The binder covers a mixed surface on its target, an ester cyclase from an unclassified Devosia: the C-terminal helix and its hydrophobic tail, a neighbouring loop with an acidic edge, and a patch where short strands meet another helix. It is a nanobody, and I number both chains sequentially, without an antibody scheme.

Target: MTDELLKQFYLHYIQAANARDFSAIADLISPDVTINGRSYRRDDVVDSLKSIVQAVPDFTWEVEELFVDDDRIAARLRDTGTPGQTWLGLESTGCRVDFTEFASYRIRDSRFAEMWFLMDYQAIARQLGVLP

Starting binder: QVQLVESGGGSVQAGGSLRLSCAASGSISDFPLTGWYRQAPGKQRELVAAIFPGDIISYADFVKGRFTISRDNAKNTVYLQMNSLKPEDTAVYYCKAFKQRDFLNIDQSLYWGQGTQVTVSS

This is the structural model for those sequences.
Amino acid sequence: MTDELLKQFYLHYIQAANARDFSAIADLISPDVTINGRSYRRDDVVDSLKSIVQAVPDFTWEVEELFVDDDRIAARLRDTGTPGQTWLGLESTGCRVDFTEFASYRIRDSRFAEMWFLMDYQAIARQLGVLP
Amino acid sequence: QVQLVESGGGSVQAGGSLRLSCAASGSISDFPLTGWYRQAPGKQRELVAAIFPGDIISYADFVKGRFTISRDNAKNTVYLQMNSLKPEDTAVYYCKAFKQRDFLNIDQSLYWGQGTQVTVSS
């Protein structure tokens, strides 16, 4: 896949996530996928994304920087939303979160085969009032 | 799944000390949140102390200087040393742990203990 096609693939994935189009998201994920070094099924990833938007109904992923090389994608995202229930072990407080996520991916057969995520948990905790 | 069991609660006179323990049934050393909460009758559960990644510790304003949170990873145990206790510290104290696998909620679990009563008499 060319660099431009990989970028379009990733932006389509983010657009589908923001639209809550979980059927479209499922088509972009390999049946077996690794996430942060462990093996999962496609449905596990879809269910995880559903859980995010259930806890944070207005959650929005925004791509700030996007890099591709061969079969790999690296992204820096700005994630925003207002948790309406306990999320990531942190009680909802009515406060909005606005934080950085770093992610990287490997693509195989035009689907995500590996996914890596790191969210700024301490920023989330500070914005929700749990950490000063 | 991890189970949390609190111990060390009881009755003490004002100015006294208690040490709460929270024993986990498995390793919690890499959990991004472990800590203590309390709930007094008729009040909402509130943060007392928490440990975040990098051993960054947060204390509620009301506890500053009197309580110390710590953990012993070899024993899978989190402690709350409570000194200079006041009657307003009377509450059920709960241990909390949040297991981080990734932040996509695939393996993450939020665990609470059943609580231990602390009663501080005048």

At the start, binder CDR1 and CDR2 sit against the target's C-terminal stretch, from Y121 to L131. CDR3 reaches from the target loop at L88, G89 and E91 across to target N36, Y40 and S48. All structures and binding effects here are computed predictions, with nothing measured at the bench. Each step mutates the best design so far, which I call the template.

## Step 1: positions 52, 98 and 103

Swap F to M at position 52, F to L at position 98 and F to L at position 103, and you get a much weaker predicted binder. In CDR2, F52 rests against target Y121, A125, V130 and L131. In CDR3, F98 covers target L88 and G89, while F103 meets target L88, M119 and Y121. The variant has no reliable pose. Lost aromatic packing is a plausible cause, but I can't say which ring matters.

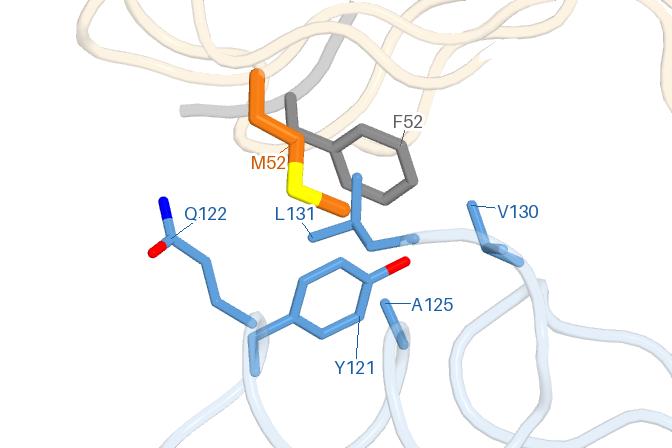
F to M at position 52, with the old side chain gray, the new one orange, and target Y121, Q122, A125, V130 and L131 blue. Throughout, dashed lines are the polar contacts of just the one model drawn; the text counts only contacts that most of the models share.

## Step 2: positions 102 and 104

The variant with D to T at position 102 and L to V at position 104 is predicted to bind worse. These CDR3 residues both touch the target: D102 lies against its N36, and L104 meets its F117 while making a backbone hydrogen bond to its S48. The variant cannot be placed with confidence. Two beta-branched replacements might distort the loop, though either could be harmless alone.

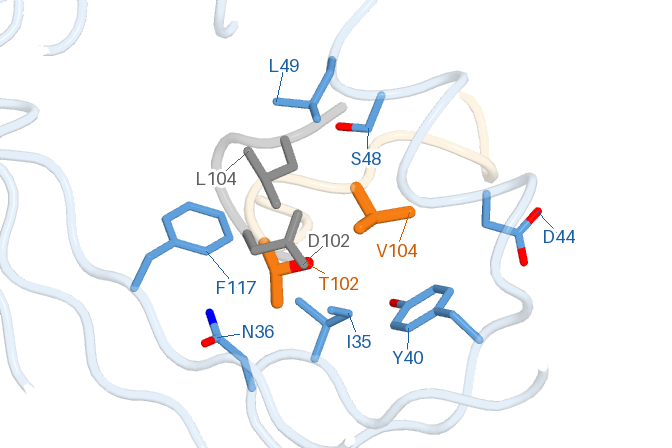
L to V at position 104 and D to T at position 102, with target N36, S48 and F117 among the neighbours.

## Step 3: position 110

The computed binding verdict for L to Y at position 110: greatly worsened. L110, late in CDR3, only grazes target T86 and G89, yet with tyrosine there is no convincing complex. Such light contacts don't explain so large a drop, though the ring may be too bulky beside that loop.

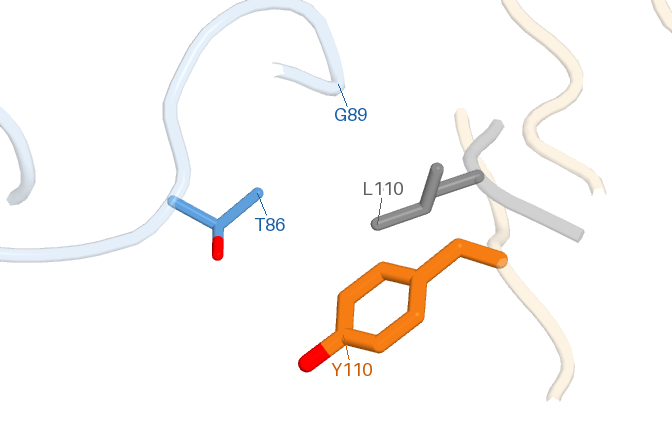
L to Y at position 110, beside target T86 and G89.

## Step 4: position 96

K to N at position 96 is expected to be detrimental to binding. At the base of CDR3, K96 lies against target G89, hydrogen bonds to its backbone and forms a salt bridge with target E91. Asparagine is shorter and uncharged, so it probably cannot reach the loop in the same way, and no dependable pose emerges.

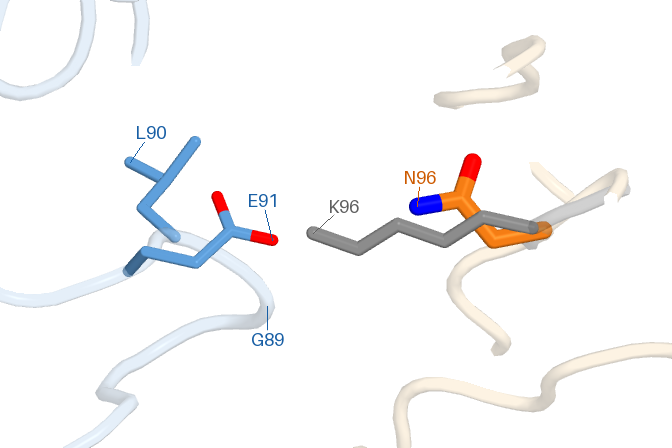
K to N at position 96, overlaid on the earlier pose with target G89, L90 and E91.

## Step 5: positions 105 and 106

Put in N to H at position 105 and I to Y at position 106, and modelled binding ends up weaker. In CDR3, N105 touches target S51 and hydrogen bonds through its backbone to target S48, while I106 nestles against target Y40, D44 and S48. Rings may fit poorly along this helix, but the variant's placement is too uncertain to tell. The starting design remains the template.

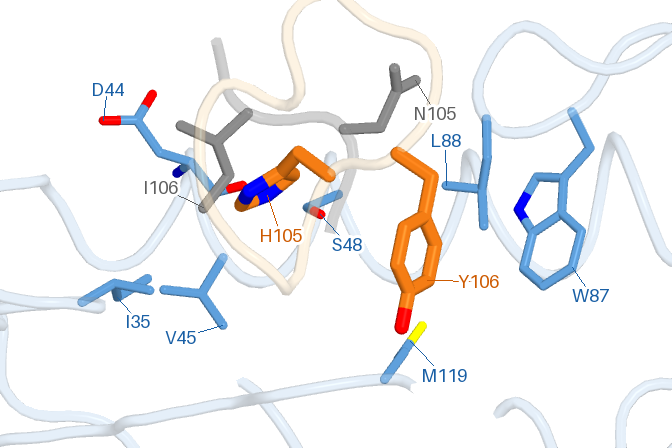
I to Y at position 106 and N to H at position 105, overlaid on the earlier pose near target D44, V45, S48 and W87.

## Step 6: position 56

The variant with I to D at position 56 binds better, according to the prediction. I56 in CDR2 only brushes target Q122 and L131. Aspartate forms a salt bridge with target R126 and sits against L131, so the gain probably comes from giving that arginine a partner.

Nearby, binder P53 and S58 settle against target Q122 and L131 respectively, while binder F103 and I106 lose their packing with target L88 and S48. This variant becomes the template.

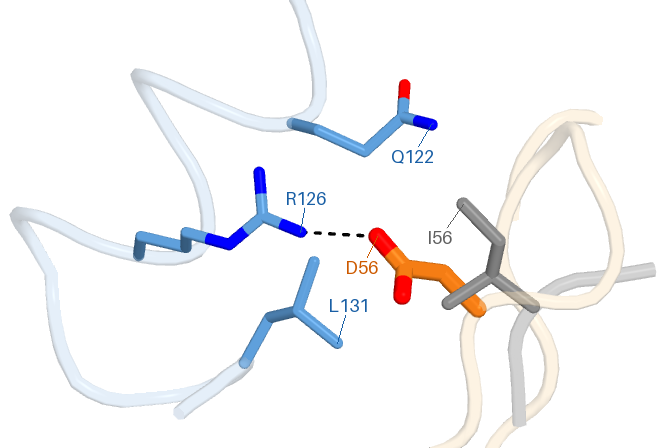
I to D at position 56, with target Q122, R126 and L131.

## Step 7: positions 106 and 107

For I to F at position 106 with D to W at position 107, the predicted verdict is much worse binding. Neither CDR3 residue holds a consistent target contact in the current template, and the variant has no trustworthy pose, so contacts offer no explanation. Added bulk or the lost charge could be changing the loop's shape.

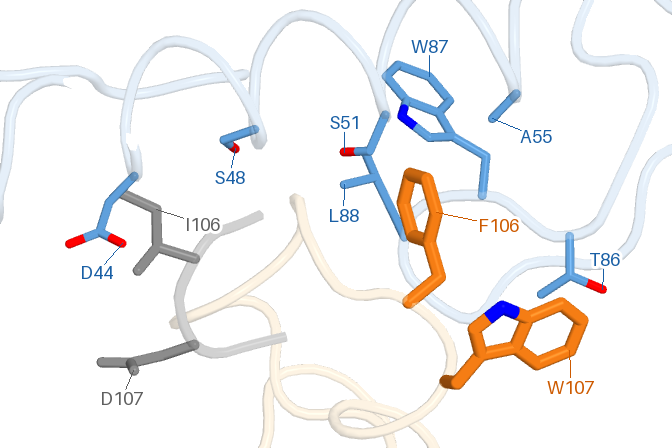
I to F at position 106 and D to W at position 107, overlaid on the earlier pose near target D44, S48, S51 and W87.

## Step 8: positions 100 and 104

Q to M at position 100 plus L to T at position 104 is predicted to benefit binding. Q100 has no lasting target contact, whereas methionine lays its flexible, nonpolar chain against target Y121. Further along CDR3, L104 by now only skims target V45 and S48, and threonine instead meets target I35. Either new contact could account for the gain, and both mutations enter the template.

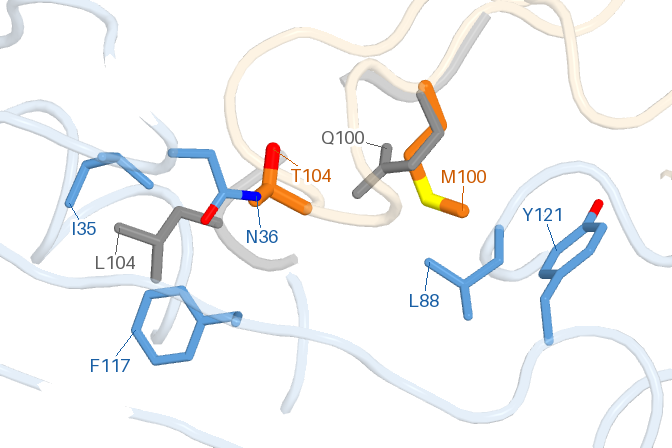
L to T at position 104 and Q to M at position 100, with the old binder overlaid on the new pose near target I35, N36 and Y121.

## Step 9: positions 58 and 107

Swap S to L at position 58 and D to M at position 107, and the nanobody is computed to be a far weaker binder. S58 in CDR2 hydrogen bonds to the backbone of target V130 and leans on target L131, while D107 in CDR3 has no regular partner. The variant finds no convincing pose. Leucine may crowd the target's tail, though the loss of D107, shared with step 7, is also suspect.

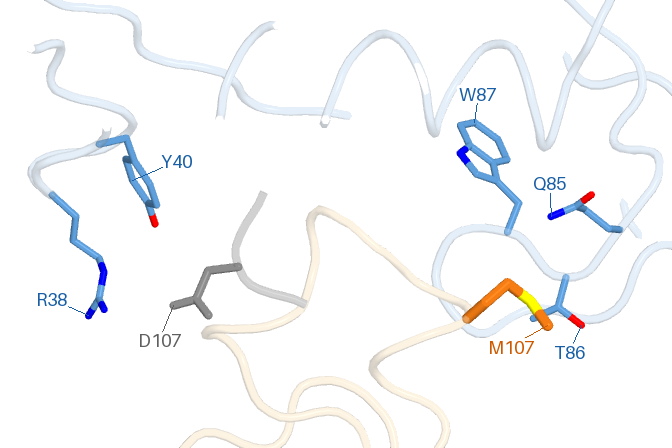
D to M at position 107, overlaid on the earlier pose with target R38, Y40, Q85, T86 and W87.

## Step 10: position 98

The variant with F to Y at position 98 is expected to bind far worse. This CDR3 ring still covers target L88 and G89 and now also touches target Y121, so the contacts don't account for the drop. My guess is that the added hydroxyl lands somewhere nonpolar, giving up water without gaining a hydrogen bond.

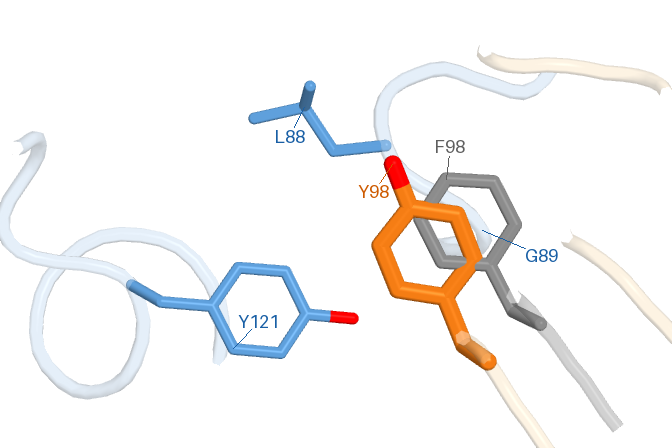
F to Y at position 98, with target L88, G89 and Y121.

## Step 11: position 33

Modelled binding verdict, L to N at position 33: sharply worsened. L33 in CDR1 makes only glancing contact with target G89, L90 and Y121, and the asparagine variant cannot be reliably positioned. The leucine may support the surrounding binder loops, a hydrophobic job that a polar amide would do poorly.

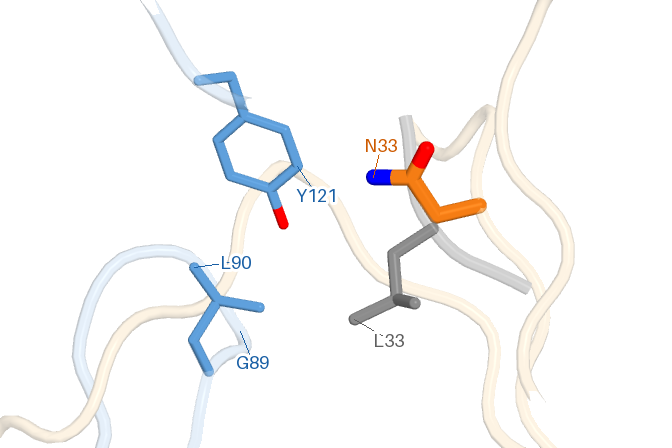
L to N at position 33, overlaid on the earlier pose with target G89, L90 and Y121.

## Step 12: positions 57 and 98

I to T at position 57 together with F to Y at position 98 is predicted to hurt binding. The nanobody adopts a different pose: residue 98 leaves target L88 and G89 for target L6, D71 and I107, with a backbone hydrogen bond to target S110. In CDR2, residue 57 loses its faint contact with target L131 and P132. The move fits the idea that tyrosine suits the original site poorly. The template is still the step 8 design.

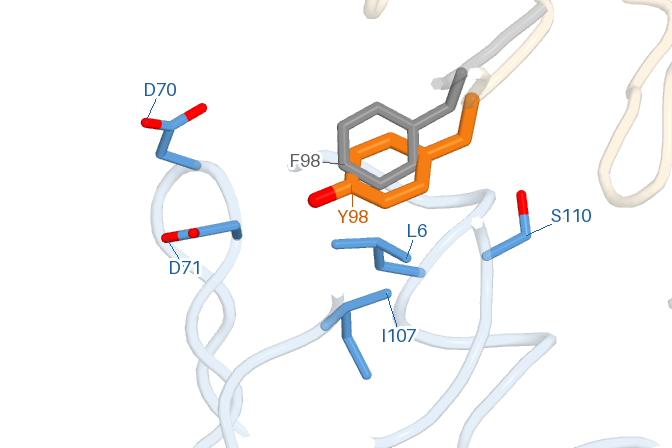
F to Y at position 98, with the old binder overlaid on the new pose near target L6, D71, I107 and S110.

## Step 13: positions 99, 103 and 110

Bring in K to L at position 99, F to G at position 103 and L to E at position 110, and predicted binding ends up stronger. All three lie in CDR3. Residue 99 has no stable target contact before or after. Residue 103 trades a light touch on target L118 and M119 for one on target N36, and residue 110 now just reaches target T86 and G89.

Meanwhile, target E91 loses its packing with binder Y37 and its salt bridge with binder K96, so the contacts don't explain the gain. Glycine may let the loop relax, but that is speculation. All three mutations carry forward.

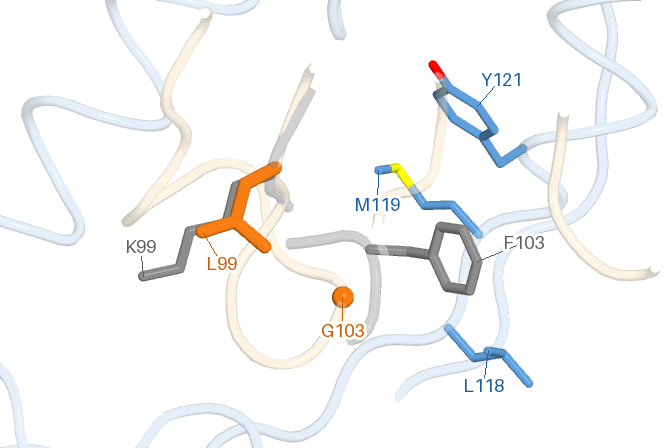
F to G at position 103 and K to L at position 99, with target L118, M119 and Y121.

## Step 14: position 57

The variant carrying only I to T at position 57 binds worse in the prediction. Either side chain sits at the fringe of target L131 and P132, but with threonine, binder F52 loses its contact with target L90. That suggests isoleucine helps indirectly, by holding CDR2 in shape. I57 stays.

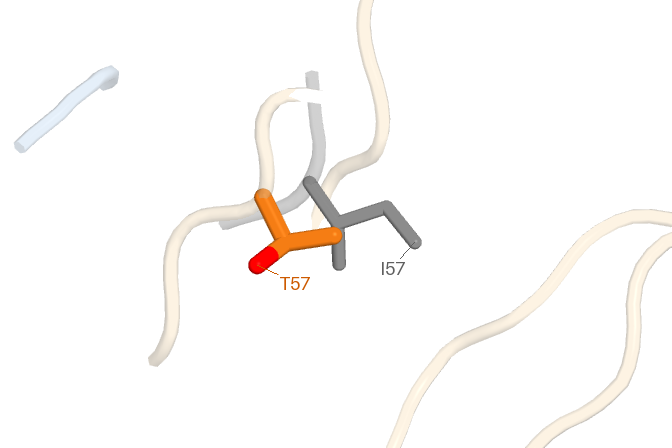
I to T at position 57, with no target residue close enough to draw.

## Step 15: position 58

For S to G at position 58, the computed verdict is improved binding. Glycine gives up the hydrogen bond to the target V130 backbone and only brushes target V130, L131 and P132. Elsewhere, binder F52 gains contact with target Q122, and target E91 recovers its packing with binder Y37 and its salt bridge with binder K96. Removing the side chain may let the whole binder seat better, which would also fit the leucine result in step 9. G58 joins the template.

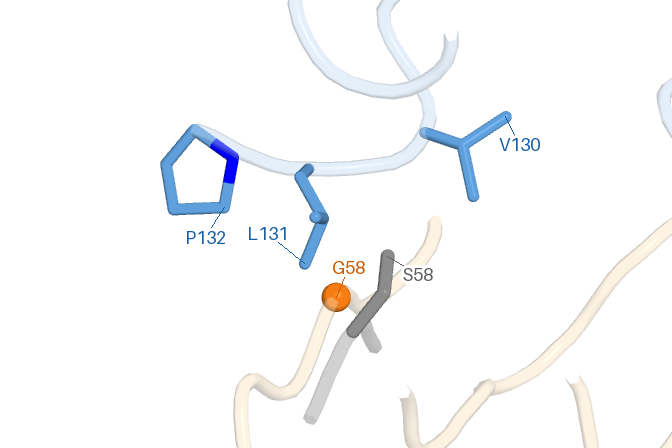
S to G at position 58, with target V130, L131 and P132.

## Step 16: position 56

D to L at position 56 is expected to be strongly detrimental to binding. Leucine keeps the contact with target L131 but cannot make the salt bridge to target R126 or the hydrogen bond to target Q122. Binder F52 also loses its packing against Q122, binder P53 its backbone hydrogen bond to that residue, and binder T104 its contact with target I35. As in step 6, this site appears to prefer a carboxylate to a hydrocarbon, and D56 stays.

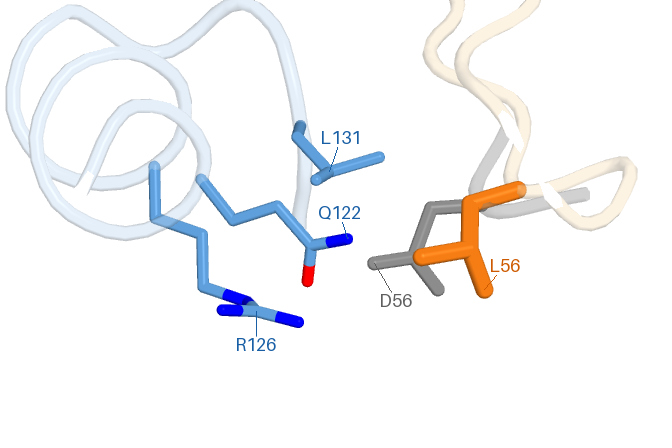
D to L at position 56, with target Q122, R126 and L131.

## What this target wants

The best design is the one from step 15, predicted to bind far better than the start, with a confidently modelled interface. Its new residues are D56, G58, L99, M100, G103, T104 and E110.

Final binder: QVQLVESGGGSVQAGGSLRLSCAASGSISDFPLTGWYRQAPGKQRELVAAIFPGDDIGYADFVKGRFTISRDNAKNTVYLQMNSLKPEDTAVYYCKAFLMRDGTNIDQSEYWGQGTQVTVSS

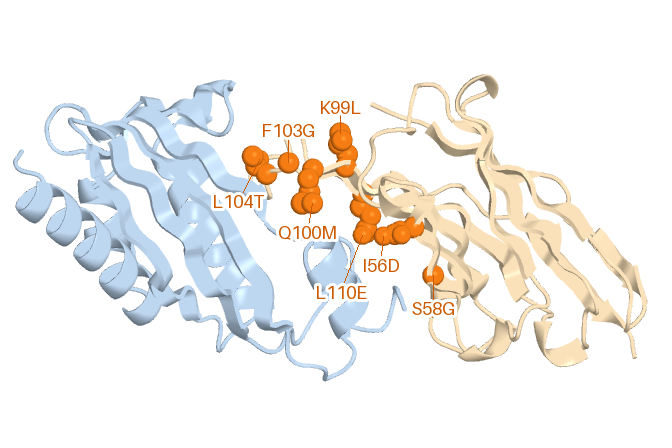
The whole final complex, with the target pale blue, the binder pale orange and side chains that differ from the start as orange spheres.

At the target's C-terminal end, the predictions favor a hydrophobic centre with an acidic edge. Binder F52 spans target L90, Y121, Q122, A125, V130 and L131, while binder P32, F98 and M100 gather around target Y121. Beside them, binder D56 pairs with target R126 and Q122, and glycine at binder position 58 appears to leave room for the tail. Those two are the only gains traced to single mutations.

Against the target loop, they favor phenylalanine at binder position 98 over target L88 and G89, and a long, positive K96 reaching target G89 and E91, with framework Y37 also bonding to E91. On the remaining patch, binder T104 and I106 meet target I35, and binder D102 pairs with target R38. Small residues at binder positions 103 and 104 and methionine at 100 do well, though only as parts of combinations.

The predictions argue against a hydrophobic residue at binder position 56, a hydroxyl on the ring at 98, asparagine at 96, tyrosine at 110, and polar replacements for L33 or I57, even though those two hardly reach the target. Bulk at 58, aromatics at 105 to 107 and loss of D107 also look unfavorable, with the caveat that each comes alongside another mutation.